# A minibinder against bacterial tail protein X

A methionine on a helix of tail protein X lay among several binder side chains in the starting model, with target tyrosines, a glutamate and a histidine nearby. The 93-residue minibinder met this surface mainly through its strands. All structures and effects on binding were computed, not measured.

Target sequence: MIEYVTRDFDRWDSIAYRVYGDPYLYEPIMLANPEYMHKLWFPSGVKLKIPILYIEEPQEVEPPWMVD

Starting binder: SSYYSGNGMKLDKKQEIVEIRVPTNKKYKKSDTVTVYLATEKGNVKKITLSADDVEIISENEVLIKIDRDKYKPYLEPPDGEELFVNIFIRAN

Co-folded model of the target and the binder:
């Protein structure tokens, strides 16, 4: 988790865009901050918990022919 | 890929069927998961996973979410007459 401090007139989608690069990816942020889920927009200074998201694919052992 | 729409919409307490238009960046399929979060100003949150019967396709980029009050009544009656706010997420497959 990291912390994000809102800016005036922030919305869930603008926050997701700033922290993840994807304005559609704000469901994890809402779930980490359920006390704010009712809000449409934010004043400045609200501290939000931002989950660290990993798109983890299973790491495969590299084939022998790809050894550096 | 995930897609979704709609946040912070206040629920009209008098509607027997709450209808919400949701724009989508992909065509909705019945295999997609539609999740509704119902939140109060006090931070109480309830989650509903809708069935395909609750979703009407308007176009390739828009659906109509129909939340029948009788079907989902326990989720739609917050304590003490609190206002209820709806957030909808649609996730592919």
């Amino acid at each position: 988790m990291i912390e994000y401090v809102t800016r005036d007139f922030d919305r869930w989608d603008s926050i997701a865009y700033r922290v993840y690069g994807d304005p559609y990816l704000y469901e994890p942020i809402m779930l980490a901050n359920p006390e704010y889920m009712h809000k449409l927009w934010f004043p400045s200074g609200v501290k939000l918990k931002i989950p660290i998201l990993y798109i983890e694919e299973p790491q495969e052992v590299e084939p022998p022919w790809m050894v550096d | 890929s995930s897609y979704y729409s709609g946040n912070g919409m206040k629920l009209d307490k008098k509607q027997e069927i709450v209808e919400i238009r949701v724009p989508t960046n992909k065509k909705y399929k019945k295999s997609d998961t539609v999740t509704v979060y119902l939140a109060t100003e006090k931070g109480n949150v309830k989650k509903i996973t809708l069935s395909a019967d609750d979703v009407e396709i308007i176009s390739e980029n828009e659906v109509l979410i129909k939340i029948d009050r009788d079907k989902y009544k326990p989720y739609l009656e917050p304590p003490d007459g609190e206002e209820l706010f709806v957030n909808i997420f649609i996730r592919a497959n």

Each trial made replacements in the binder and was compared with the template, the best design up to that point.

## Strands 3 and 7 against the target helices

Trial 1 made A39I on strand 3, where alanine had rested against target M37 and H38. The predicted effect on binding was unfavorable. The variant could not be placed reliably, but a branched side chain may have crowded a close contact.

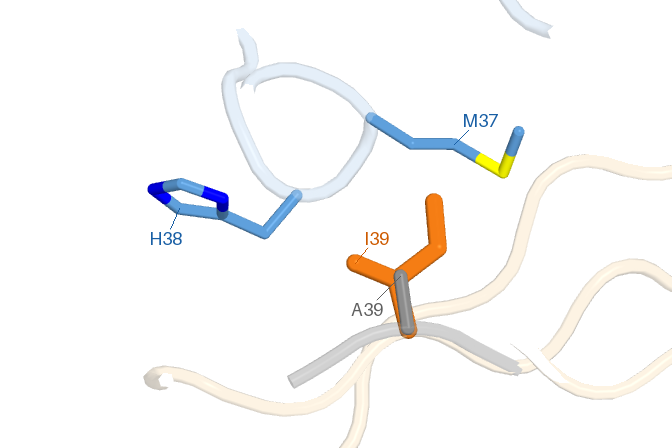
A39I laid onto the template's pose, with the old side chain gray, the new one orange, and target M37 and H38 blue. Only one of the repeated predictions is pictured each time, with dashes for its possible hydrogen bonds; the text goes by what most predictions agree on, which may be fewer bonds.

Trial 2 made Y37T+F89I. Binder Y37 had hydrogen-bonded to target E27 and touched E27, L31 and M37, while F89 on strand 7 had contacted target Y26, E27 and M30. With this pair, the binder's modeled hold loosened greatly. No dependable pose emerged. The smaller side chains probably covered less surface than the rings, though their effects could not be separated.

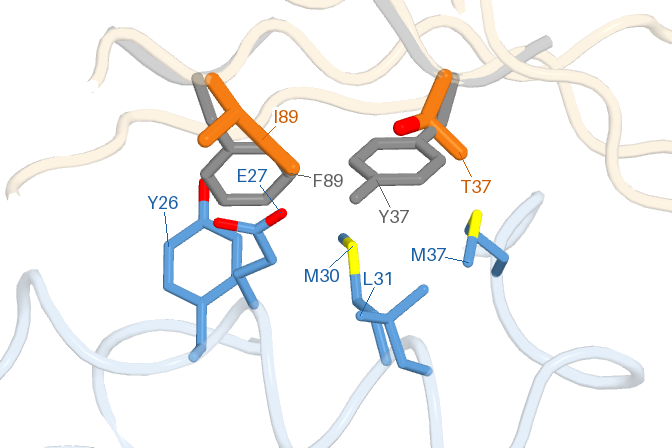
Y37T+F89I laid onto the template's pose, beside target Y26, E27, M30, L31 and M37.

Trial 3, A39W, returned to the alanine facing target M37 and H38. Computed against the template, the outcome was strongly negative for binding. The placement was uncertain, but tryptophan faring worse than isoleucine suggested that space here was limited.

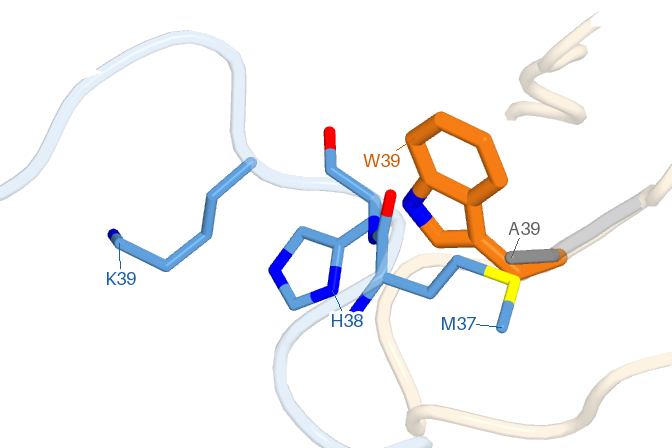
A39W laid onto the template's pose, near target M37, H38 and K39.

## The loops beside target Y24

Trial 4 made S2P+N25K. Binder S2 had lacked a consistent contact, and N25 had only grazed target Y24. The modeled complex suggested tighter binding, and the variant became the template. P2 now lay against target Y24, while K25 still only brushed it. Binder S1 gained a hydrogen bond to target D22, and binder S5 touched target Y24 and bonded to its backbone. Proline may have steadied the N-terminus while offering a ring to the tyrosine, although neither replacement was tested alone.

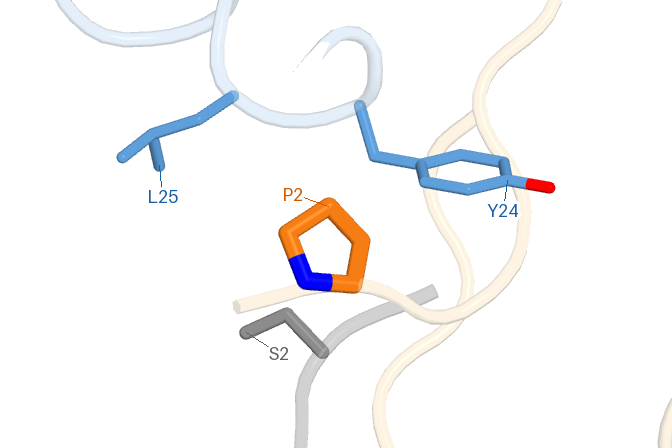
S2P beside target Y24 and L25.

## The strands around target E27 and M30

Trial 5 made Y37E+F85V. Binder Y37 had engaged target E27, L31 and M37, and F85 had leaned on target H38. The expected effect on binding was highly unfavorable. No clear binding mode was found. A carboxylate near target E27 could have been repelled, and valine may have fallen short of the histidine.

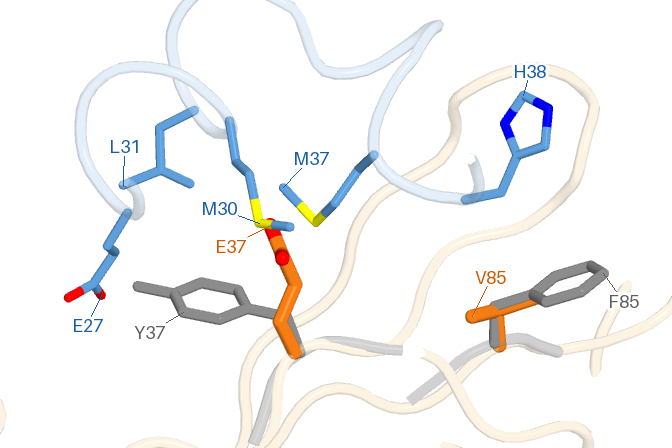
Y37E+F85V laid onto the template's pose, with target E27, M30, L31, M37 and H38.

Trial 6 made S5Y+N87D. Binder S5 had touched and hydrogen-bonded to target Y24 and Y26, and N87 had contacted target M30. With these replacements, the predicted hold loosened sharply. The model settled on no pose. Bulk at position 5 or a charge against the nonpolar methionine could each have been responsible.

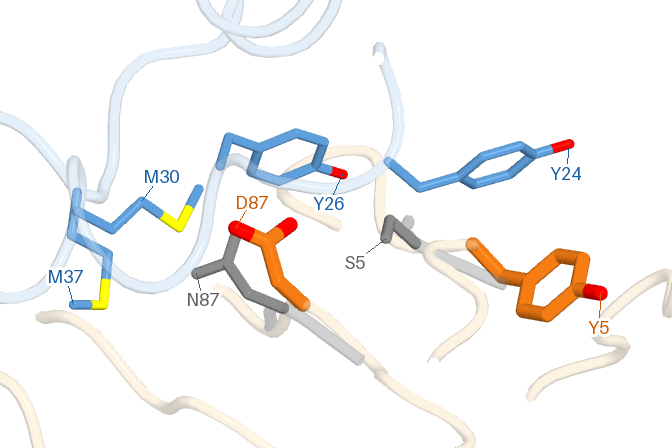
S5Y+N87D laid onto the template's pose, with target Y24, Y26, M30 and M37.

Trial 7, Y37R, changed only the tyrosine spanning target E27, L31 and M37. The computed outcome was strongly negative for binding, with no trustworthy placement. Arginine can pair with glutamate, but it probably could not stand in for a flat ring against leucine and methionine.

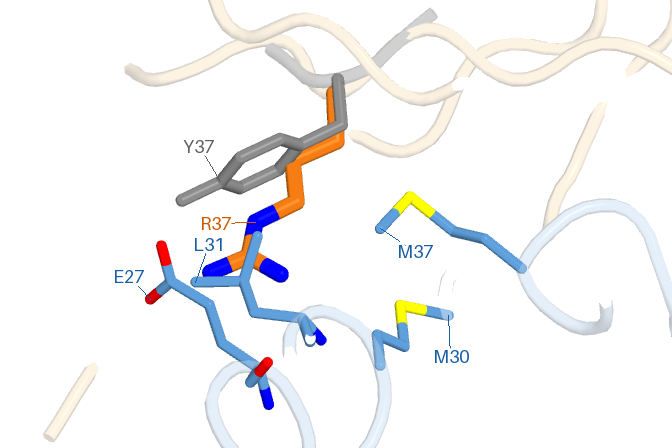
Y37R laid onto the template's pose, near target E27, M30, L31 and M37.

Trial 8 made N87V, at the asparagine resting on target M30. The modeled complex pointed to tighter binding, and the replacement was carried forward. V87 kept that contact, and binder N7 reached target M30 as binder F89 left it. Binder S5 exchanged its backbone-mediated bonds for a different hydrogen bond to target Y26. Valine likely suited the position because it favors strands and offers methionine a nonpolar surface.

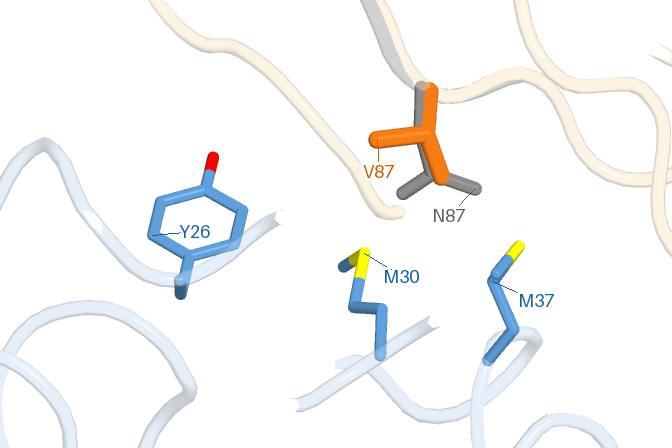
N87V with target Y26, M30 and M37.

## The flanks near target Y24 and H38

Trial 9 made S5D+E41Y. Binder S5 had touched and hydrogen-bonded to target Y26, and loop residue E41 had rested on target H38. The predicted effect on binding was very unfavorable. The new contacts were uncertain. Burying an aspartate or fitting a ring beside the histidine might have been costly.

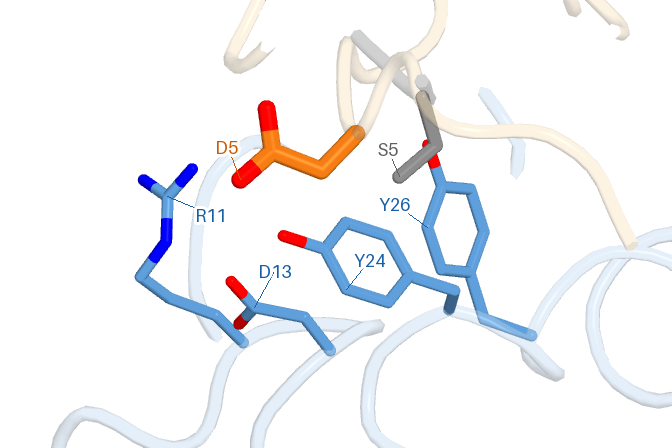
S5D near target R11, D13, Y24 and Y26.

Trial 10, P2S+V87N, restored the starting residues where proline had met target Y24 and valine target M30. The modeled hold slackened greatly. S2 made no lasting contact, and binder S1 and N7 lost target D22 and M30, respectively. N87 still touched target M30 and bonded to the backbone of target M37. Binder Y4 and K25 picked up target Y24, and binder A39 met target H38. These gains apparently did not make up for losing proline and valine together.

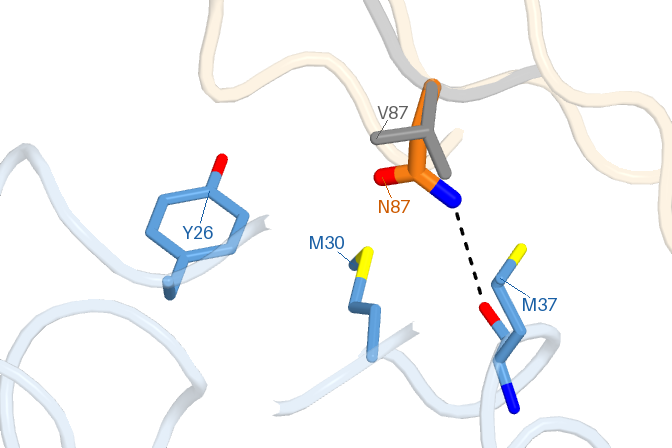
V87N with target Y26, M30 and M37.

Trial 11 made G43M on strand 4, where glycine had skimmed target P34 and E35. Computed against the template, the result was markedly negative for binding. No reliable pose was available to explain it, but the site may have needed glycine's small size or backbone freedom.

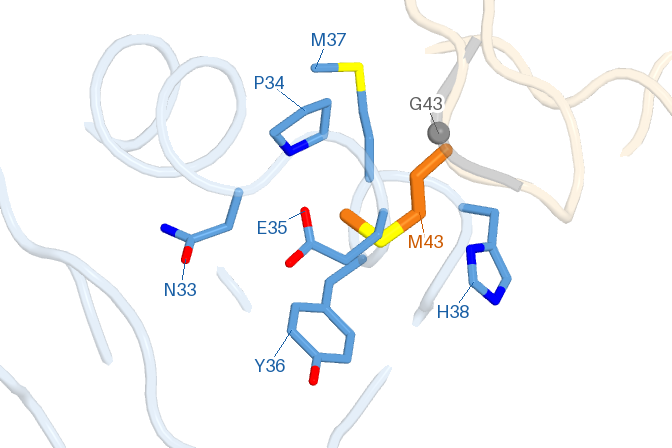
G43M laid onto the template's pose, along target N33 to H38.

## The contacts around target Y26

Trial 12 made K25A+F89Y. Binder K25 had no stable contact in this template, whereas F89 lay against target Y26 and E27. The model suggested much looser binding and left the pose unresolved. The added hydroxyl may have fitted poorly, but losing the lysine could also have mattered.

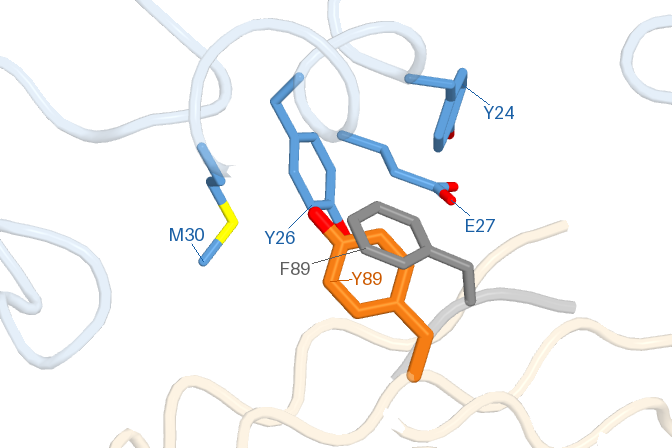
F89Y with target Y24, Y26, E27 and M30.

Trial 13 made Y3I+G6F on strand 1. Binder Y3 had brushed target Y24, and the G6 backbone had hydrogen-bonded to target Y26. The expected effect on binding was unfavorable. I3 remained peripheral, and F6 only grazed target Y26, although binder F89 regained target M30. Loss of the backbone bond was a plausible cause.

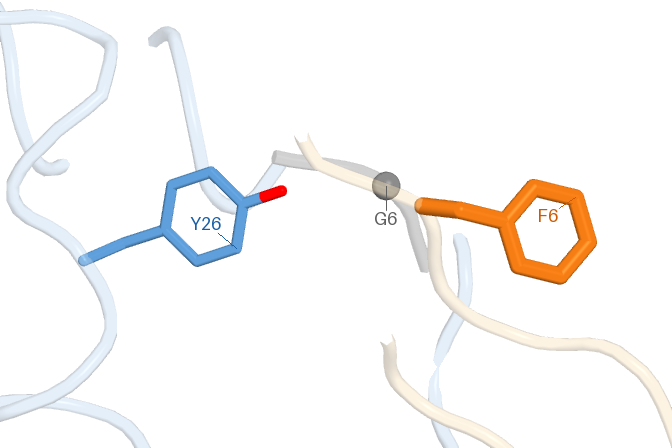
G6F beside target Y26.

Trial 14, S5A, removed the hydroxyl from a serine that had touched and hydrogen-bonded to target Y26. The predicted hold tightened, and this design became the template. A5 nestled against target Y24 and Y26 and made a backbone hydrogen bond to the latter, while binder V87 also reached target M37. A methyl group probably fitted beside the rings without the cost of burying a polar group.

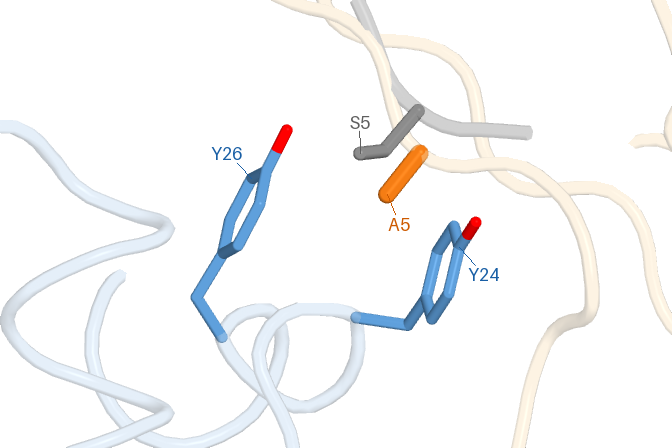
S5A with target Y24 and Y26.

Trial 15 made G6H+Y37R, at the glycine bonded to target Y26 and the tyrosine covering target E27, L31 and M37. The computed outcome was strongly negative for binding, with no convincing pose. Y37R alone had done similar damage in trial 7, so little could be inferred about histidine.

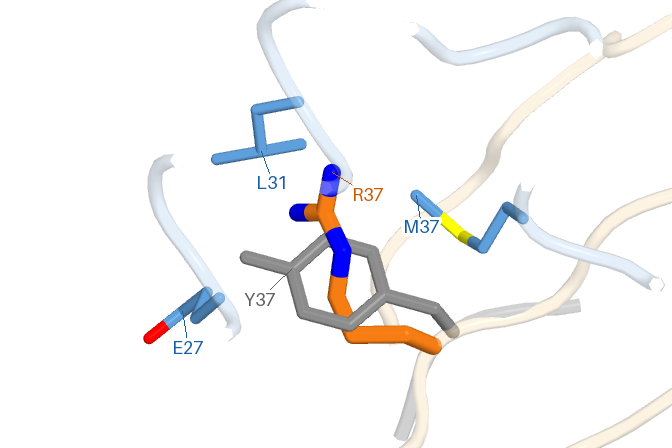
Y37R laid onto the template's pose, with target E27, L31 and M37.

## The outer loops and strand 1

Trial 16 made K27P+P78A, at loop positions without persistent target contacts. The modeled complex suggested tighter binding, and both replacements were kept. Neither new residue engaged the target, so contacts did not explain the gain.

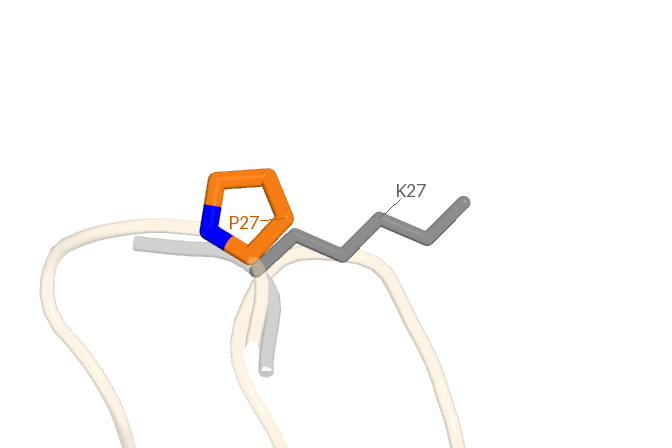
K27P, with no target residue close enough to draw.

Trial 17 made G8V on strand 1, where glycine had lightly touched target L40. The predicted effect on binding was highly unfavorable. V8 met target H38, but binder N7 left target Y26 and M30 to bond with target R11, and binder V87 lost target M37. The added bulk seemingly disturbed the seating of the strand.

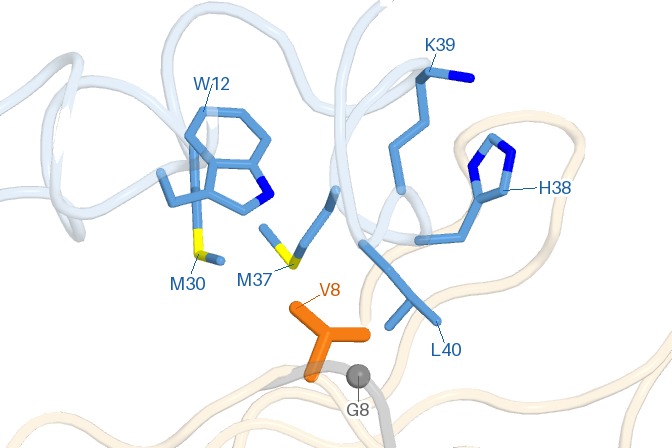
G8V among target W12, M30, M37, H38, K39 and L40.

## The whole interface

The best design came from trial 16 and carried S2P+S5A+N25K+K27P+P78A+N87V. It was predicted to bind far better than the start, and its interface was modeled with confidence.

Final binder: SPYYAGNGMKLDKKQEIVEIRVPTKKPYKKSDTVTVYLATEKGNVKKITLSADDVEIISENEVLIKIDRDKYKPYLEAPDGEELFVVIFIRAN

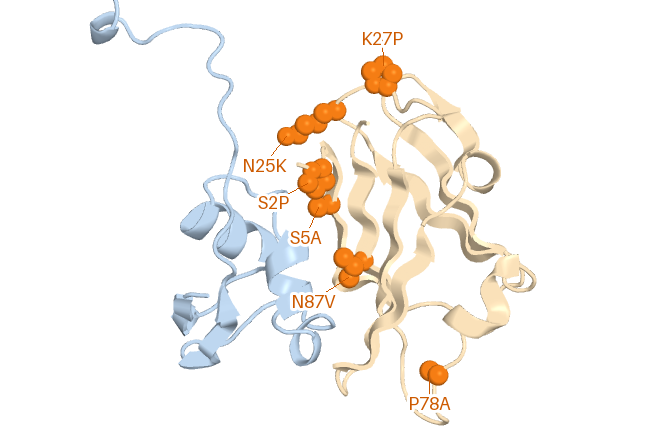
The final complex, with the target pale blue, the binder pale orange and the side chains that differed from the start as orange spheres.

The predictions favored small residues on strand 1: alanine at 5 and glycine at 6, whose backbones bonded to target Y26, and glycine at 8. They preferred nonpolar valine at 87 against target M30 and M37, tyrosine at 37 across target E27, L31 and M37, and small residues at 39 and 43. Proline at 2 and lysine at 25, introduced together, both ended up against target Y24. Binder F85 on target H38 and F89 on target Y26 and E27 were supported only by paired replacements, and the salt bridge from binder R91 to target E27 went untested.

The predictions disfavored bulk at binder positions 8, 39 and 43, and arginine in place of Y37. With less certainty, since those replacements came in pairs, they also argued against large residues at 5 and 6 and acidic ones at 5, 37 and 87.